# Designing a nanobody against 5-carboxymethyl-2-hydroxymuconate Delta-isomerase

The target, 5-carboxymethyl-2-hydroxymuconate Delta-isomerase from Alphaproteobacteria: MPHVVIEYFTEDPLDRTAVLQTALDTAAGSGVMNRADIKVRLVPSEAILMGDGRSSFLHVTISMLTGRTDEAKLAVAQAMTGALRDLCPQIGAISTDIRDMNPACYKKSLAE

The starting nanobody, numbered sequentially along its chain: QVKLEESGGGLVQAGGSLRLSCAASGRTSSINLVGWFRQTPGKERELVAAIIWAIDYKHYADSVKGRFTISRDNAKSTVYLQMNSLKPEDTAVYYCAALVKGEGDFYWGPGTQVTVSS

Modelled complex:
């Protein structure tokens, strides 16, 4: 039941639809999560101050249930970061982090 | 089950080229991501290049970008790694690995040695 949250800030043009689609396609194509379960969203930052002086960033947090090795998660994180870098050469910093959700403490409800 | 076998490794001089092949057999329709990893003694395996099968997206590590090309032949269930402008630093055992739908870890090939002499 993956959540893909993309926090970002940039003053340059950003194709938000392409970012969302690229993140969904990369996550689904990895094989570690099912496309129908993925929830991708963008979260803009109001302002930033980065210690290295960069003026833009894009950070992906992927939260999914346990059951994948660190090696598999890292491969997905590398592919995600690479795909978004290819799409967004103008963004100063791009990063991806994958976190396990505890299945004993997770619940979902879907409306019909 | 998916079985992977690499070929094409060997000894080459710096500046030379090699082409690695990874033949997949078994339940190959379930493969989602295929990667080439490399490992030197005493270090963790590192991802060199990957292809996401469904969208034909190709990822490269910075250290090989512009020199290595990953490709596939869907009819033969085979993935290739073309390695050009080889450097001594590229010396490693190269592994083909696949993520399969519903699995939490890679299936691994046995590896092939690439040695780049200066």
């Amino acid at each position: 039941m993956p959540h893909v949250v993309i926090e970002y800030f940039t003053e340059d043009p950003l194709d938000r639809t392409a970012v969302l689609q690229t993140a969904l396609d990369t996550a689904a194509g990895s094989g570690v999560m099912n496309r129908a379960d993925i929830k991708v969203r963008l979260v803009p930052s109001e302002a930033i101050l980065m210690g290295d002086g960069r003026s833009s960033f894009l950070h992906v947090t992927i939260s999914m249930l346990t059951g994948r090795t660190d090696e598999a998660k890292l491969a997905v994180a590398q592919a995600m970061t690479g795909a978004l870098r290819d799409l967004c050469p103008q963004i100063g910093a791009i990063s991806t982090d994958i976190r396990d959700m505890n299945p004993a403490c997770y619940k979902k409800s879907l409306a019909e | 089950q998916v079985k992977l076998e690499e070929s094409g490794g060997g000894l080459v001089q710096a500046g030379g080229s090699l082409r690695l092949s990874c033949a997949a057999s078994g339940r190959t329709s379930s493969i989602n991501l295929v990667g080439w990893f490399r490992q030197t003694p005493g270090k963790e395996r590192e991802l060199v290049a990957a292809i996401i099968w469904a969208i034909d997206y190709k990822h490269y590590a910075d250290s090989v970008k512009g020199r290595f090309t990953i490709s596939r032949d869907n009819a033969k269930s085979t993935v290739y790694l073309q390695m050009n402008s080889l450097k001594p630093e590229d010396t490693a055992v190269y592994y083909c690995a696949a993520l399969v739908k519903g699995e939490g870890d890679f299936y691994w090939g046995p590896g092939t040695q690439v040695t780049v002499s200066s």

Every structure and binding outcome here is computed, and none is measured.

## Y57D+L99I

Assume Y57D+L99I enters the starting nanobody, our reference until something beats it. Is binding predicted to drop? Yes, steeply, with no reliable pose.

In CDR2, Y57 lies against target A83 and hydrogen-bonds to D86 and the backbone of G82 and A83. Aspartate is shorter and would bring negative charge toward D86. That seems the likelier culprit, though CDR3's lightly touching L99 changes too.

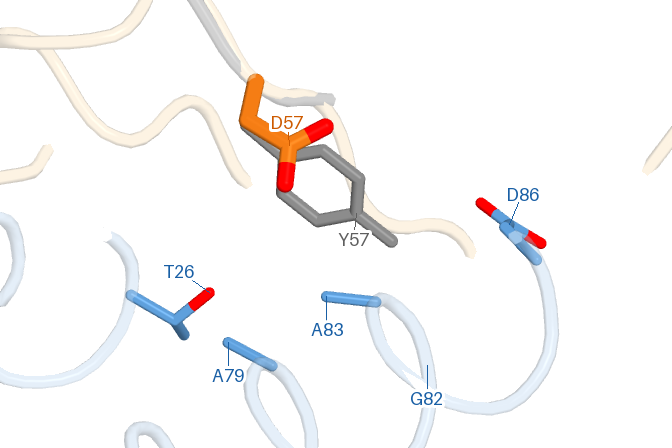
Y57D, overlaid on the reference pose near target G82, A83 and D86, with the old side chain gray, the new orange and the target blue. Only one of the repeated predictions is pictured each time, with dashes for its possible hydrogen bonds; the text follows the consensus of the predictions, so the two can differ.

## V100T+G104Q

Can you tell me whether V100T+G104Q tends to improve or spoil predicted binding? It spoils it badly, leaving no convincing complex.

In CDR3, V100 grazes target G31, while G104 makes a backbone hydrogen bond with target T69. Glutamine may restrict the loop, or threonine's polarity may be unwelcome; the pair cannot tell us which.

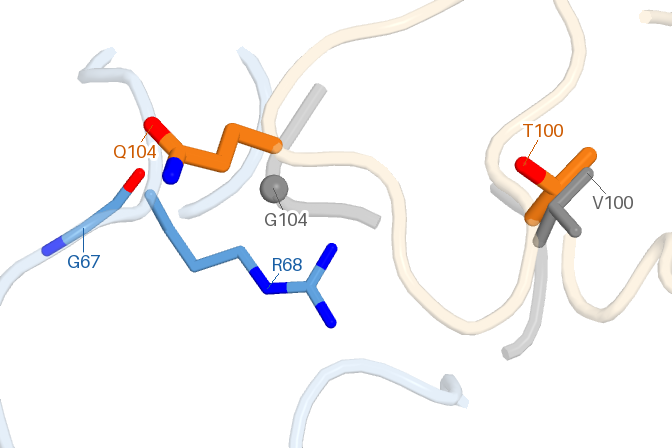
V100T+G104Q, with target G67 and R68.

## N32Y+I55K

How does N32Y+I55K fare against the reference? Far worse in the prediction, with no dependable placement.

CDR1's N32 rests on target G31, and CDR2's I55 on target D25. Lysine might seem a natural partner for aspartate, but any benefit is invisible here, perhaps because tyrosine crowds the G31 loop.

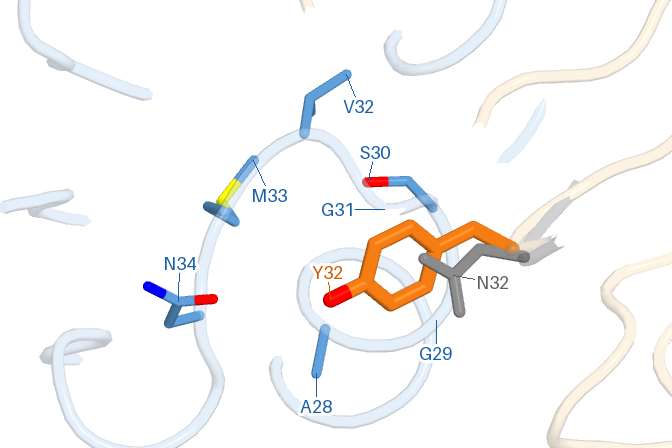
N32Y, overlaid on the reference pose beside target residues A28 to N34.

## N32H

Good or bad for predicted binding: N32H? Very bad, and the pose becomes uncertain.

This time the substitution stands alone. Target G31 has no side chain, so the binder's N32 lies close to backbone, where a rigid ring probably lacks room.

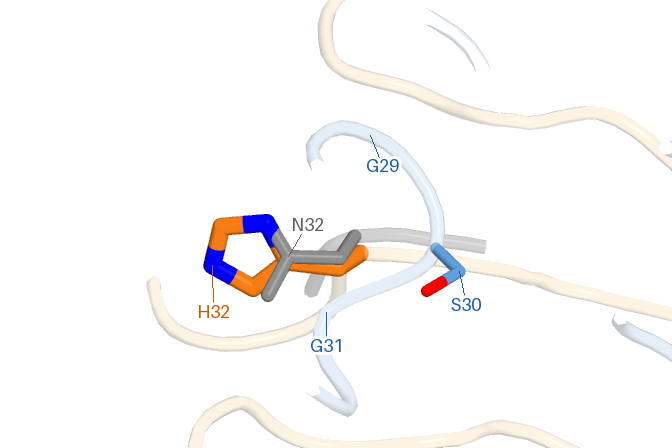
N32H beside target G29, S30 and G31.

## L33G

Suppose L33G is present. Would we expect a poorer binder? Yes, a much poorer one, without a credible pose.

CDR1's L33 sits against target S30. Glycine removes that side chain and loosens the backbone, so both packing and loop shape may suffer.

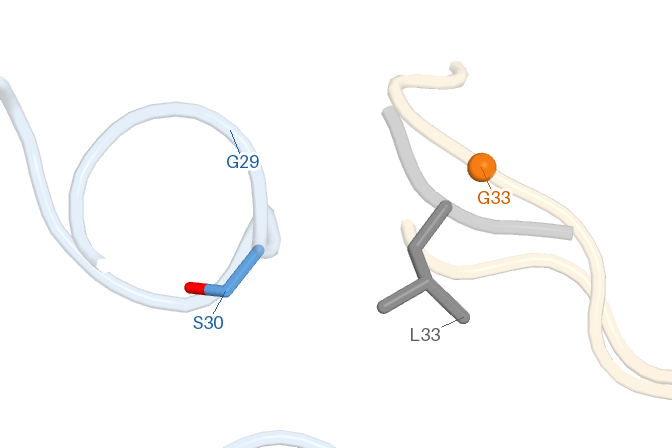
L33G near target G29 and S30.

## L33F+D105F

Assume we introduce L33F+D105F. Is binding predicted to fall? No, it is predicted to rise, and this design becomes the reference.

F33 keeps the contact with target S30 and also reaches A75, bridging two helical stretches. In CDR3, F105 gives up aspartate's hydrogen bond to target T69 and only brushes it, but a negative charge near target E71 is gone. The binder's G104 adds a hydrogen bond to T69, and its F106 now meets E71. Fuller packing and less repulsion could both contribute.

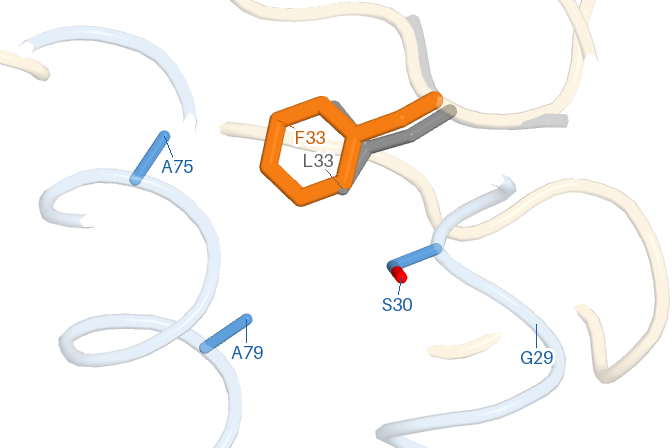
L33F with target G29, S30, A75 and A79.

## L99Q+F105Y

Would you say L99Q+F105Y improves or spoils predicted binding? It spoils it severely, and no trustworthy pose remains.

The binder's L99 now leans on target A72, whose methyl group offers glutamine no hydrogen bond. That mismatch may be the trouble, although position 105 also gains a hydroxyl near target T69.

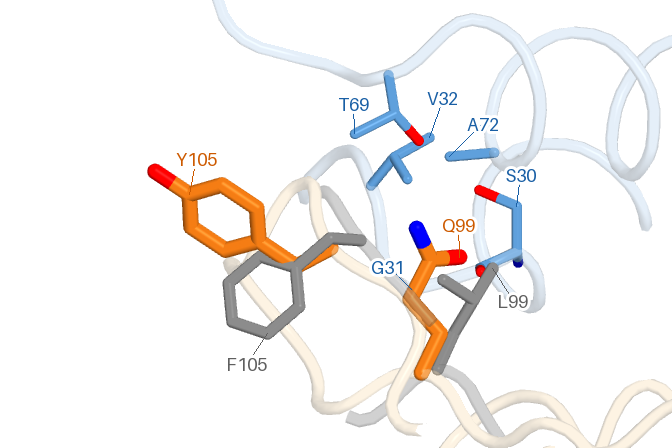
L99Q+F105Y among target S30, G31, V32, T69 and A72.

## F105Y+F106W

How does F105Y+F106W compare with the reference? It is predicted to fare far worse, with no settled placement.

CDR3's F106 fits against target E71, A72 and A75, and tryptophan may be too large for this helix face. Since the previous design also carries F105Y, we cannot yet clear that substitution.

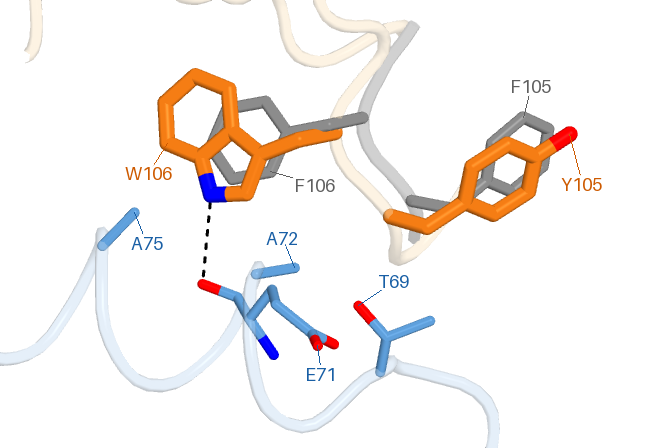
F105Y+F106W with target T69, E71, A72 and A75.

## N32D+F105L

Good or bad for modelled binding: N32D+F105L? Very bad; the complex is no longer predicted reliably.

Aspartate is about the size of asparagine, so bulk is an unlikely explanation. Charge against the backbone of target G31 could be costly, or leucine could disturb CDR3, though F105 only skims target T69.

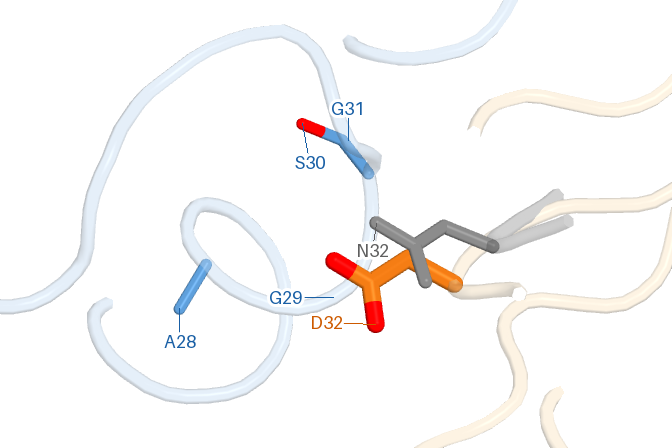
N32D beside target A28, G29, S30 and G31.

## V100A+G104L

Suppose we make V100A+G104L. Is the binder predicted to be poorer? Yes, far poorer, with its position unresolved.

These positions again change together. Leucine may hinder the binder's backbone approach to target T69, or V100, which hardly meets the target, may be needed to support CDR3.

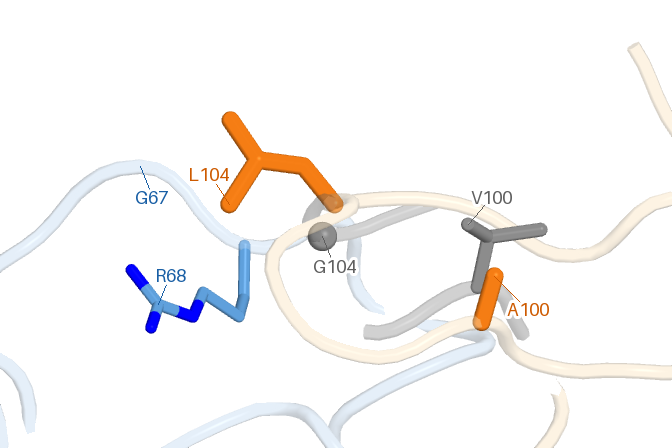
V100A+G104L, with target G67 and R68.

## W53I+G102M

Assume W53I+G102M goes in. Is binding predicted to drop? No, it improves, and we carry both substitutions forward.

In CDR3, M102 keeps glycine's backbone hydrogen bond with target G31 and lays its flexible, nonpolar side chain against M33 and N34. The binder's G104 loses its extra bond to T69. CDR2's position 53 has no lasting target contact before or after, so methionine is the more plausible source of the gain, though it is not isolated.

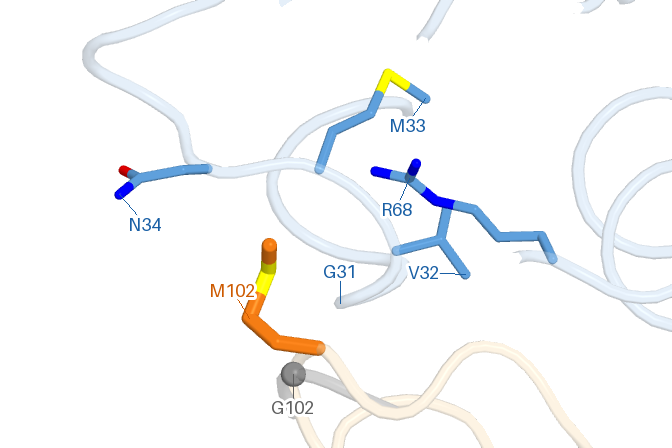
G102M with target G31, V32, M33, N34 and R68.

## M102S+F105Y

Can you say whether M102S+F105Y helps or harms predicted binding? It harms it, though the pose survives.

The binder's S102 loses the packing on target M33 and N34 and the backbone bond to G31, and G104 regaining its extra bond to T69 does not compensate. Y105 touches T69 lightly, much as phenylalanine does. This supports a role for methionine and shows that Y105 need not destroy the pose.

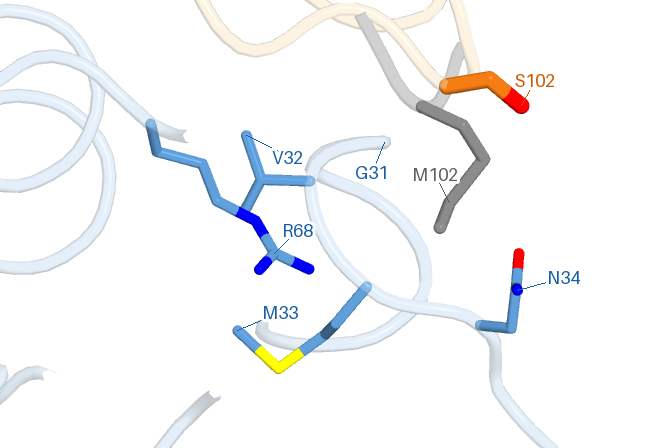
M102S with target G31, V32, M33, N34 and R68.

## N32S+G104L

How does N32S+G104L measure up to the reference? It is predicted to fare worse.

The binder's S32 hydrogen-bonds to the backbone of target S30, while L104 keeps its backbone bond with T69 and adds packing on G67 and R68. However, framework R45 loses its salt bridge to target E71, perhaps outweighing those gains. Glycine at 104 is evidently not essential for a pose in this background.

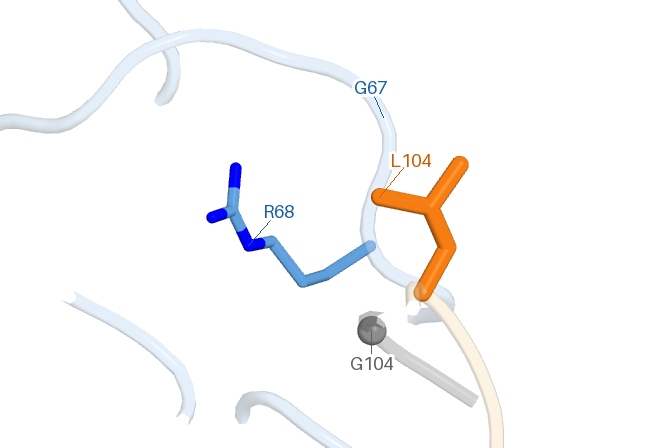
G104L beside target G67 and R68.

## N32I+Y57L

Good or bad for predicted binding: N32I+Y57L? Very bad, with no believable pose.

Branched isoleucine may crowd target G31, and leucine cannot make tyrosine's hydrogen bonds to target G82, A83 and D86. Either could account for the loss.

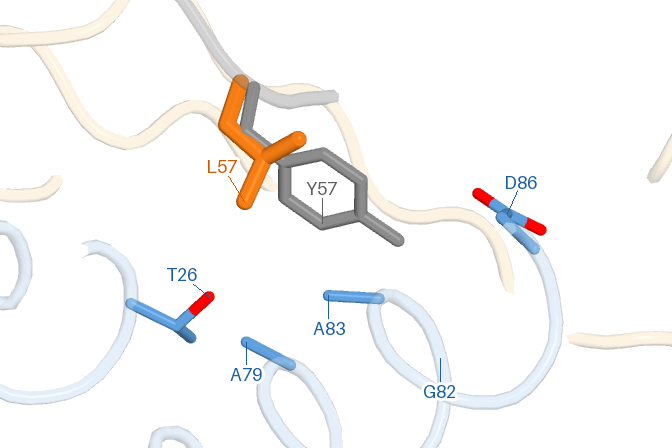
Y57L, overlaid on the reference pose near target G82, A83 and D86.

## N32A

Suppose N32A is present alone. Would we expect a poorer binder? No, a better one, which becomes the reference.

The binder's A32 only grazes target G29, S30 and G31, and its F33 stops packing on S30. Added contact therefore does not explain the gain. A small, neutral side chain may simply fit more easily beside this backbone.

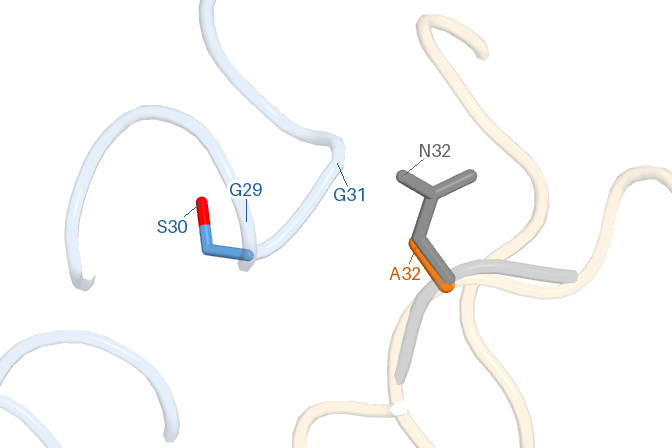
N32A beside target G29, S30 and G31.

## F33L+H59F

Assume we introduce F33L+H59F. Is binding predicted to drop? No, it stays about level, and we keep the reference.

The binder's L33 only brushes target A75, while CDR2's F59 covers Q78 and A79 as histidine does. Binder Y57 gains packing on target A79 and G82, and binder L99 on V32. Meanwhile the salt bridge from R45 to target E71 disappears, as does I52's contact with target T26. Gains and losses seem to cancel.

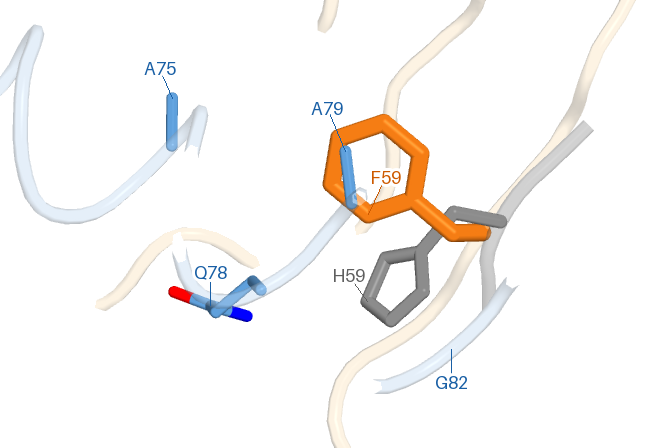
H59F with target A75, Q78, A79 and G82.

## What does this target want?

The best design carries N32A+L33F+W53I+G102M+D105F. It has a confidently modelled interface and is predicted to bind far better than the starting nanobody.

Its sequence: QVKLEESGGGLVQAGGSLRLSCAASGRTSSIAFVGWFRQTPGKERELVAAIIIAIDYKHYADSVKGRFTISRDNAKSTVYLQMNSLKPEDTAVYYCAALVKMEGFFYWGPGTQVTVSS

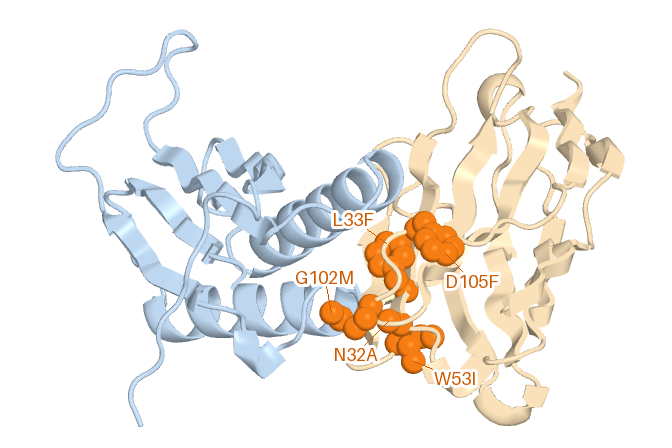
The final complex, with the target pale blue, the binder pale orange and the substituted side chains as orange spheres.

The predictions favor nonpolar cover for the target's helices: binder F33 on A75, F106 on E71, A72 and A75, and the untested L47 and I52 on A75/Q78 and T26/G29. Binder I55 meets D25, and a ring at 59 covers Q78 and A79. Polar anchors complete this surface, with binder Y57 bonding to G82, A83 and D86, and R45 pairing with E71.

At the target's loops, they favor backbone hydrogen bonds from binder positions 102 and 104 to G31 and T69, a long nonpolar side chain at 102, and a small, neutral one at 32.

The clearest things to avoid are histidine at binder position 32 and glycine at 33. Paired substitutions also argue, less directly, against other bulky or charged residues at 32, negative charge at 105, polarity at 99, a larger ring at 106, and replacing Y57, V100 or G104.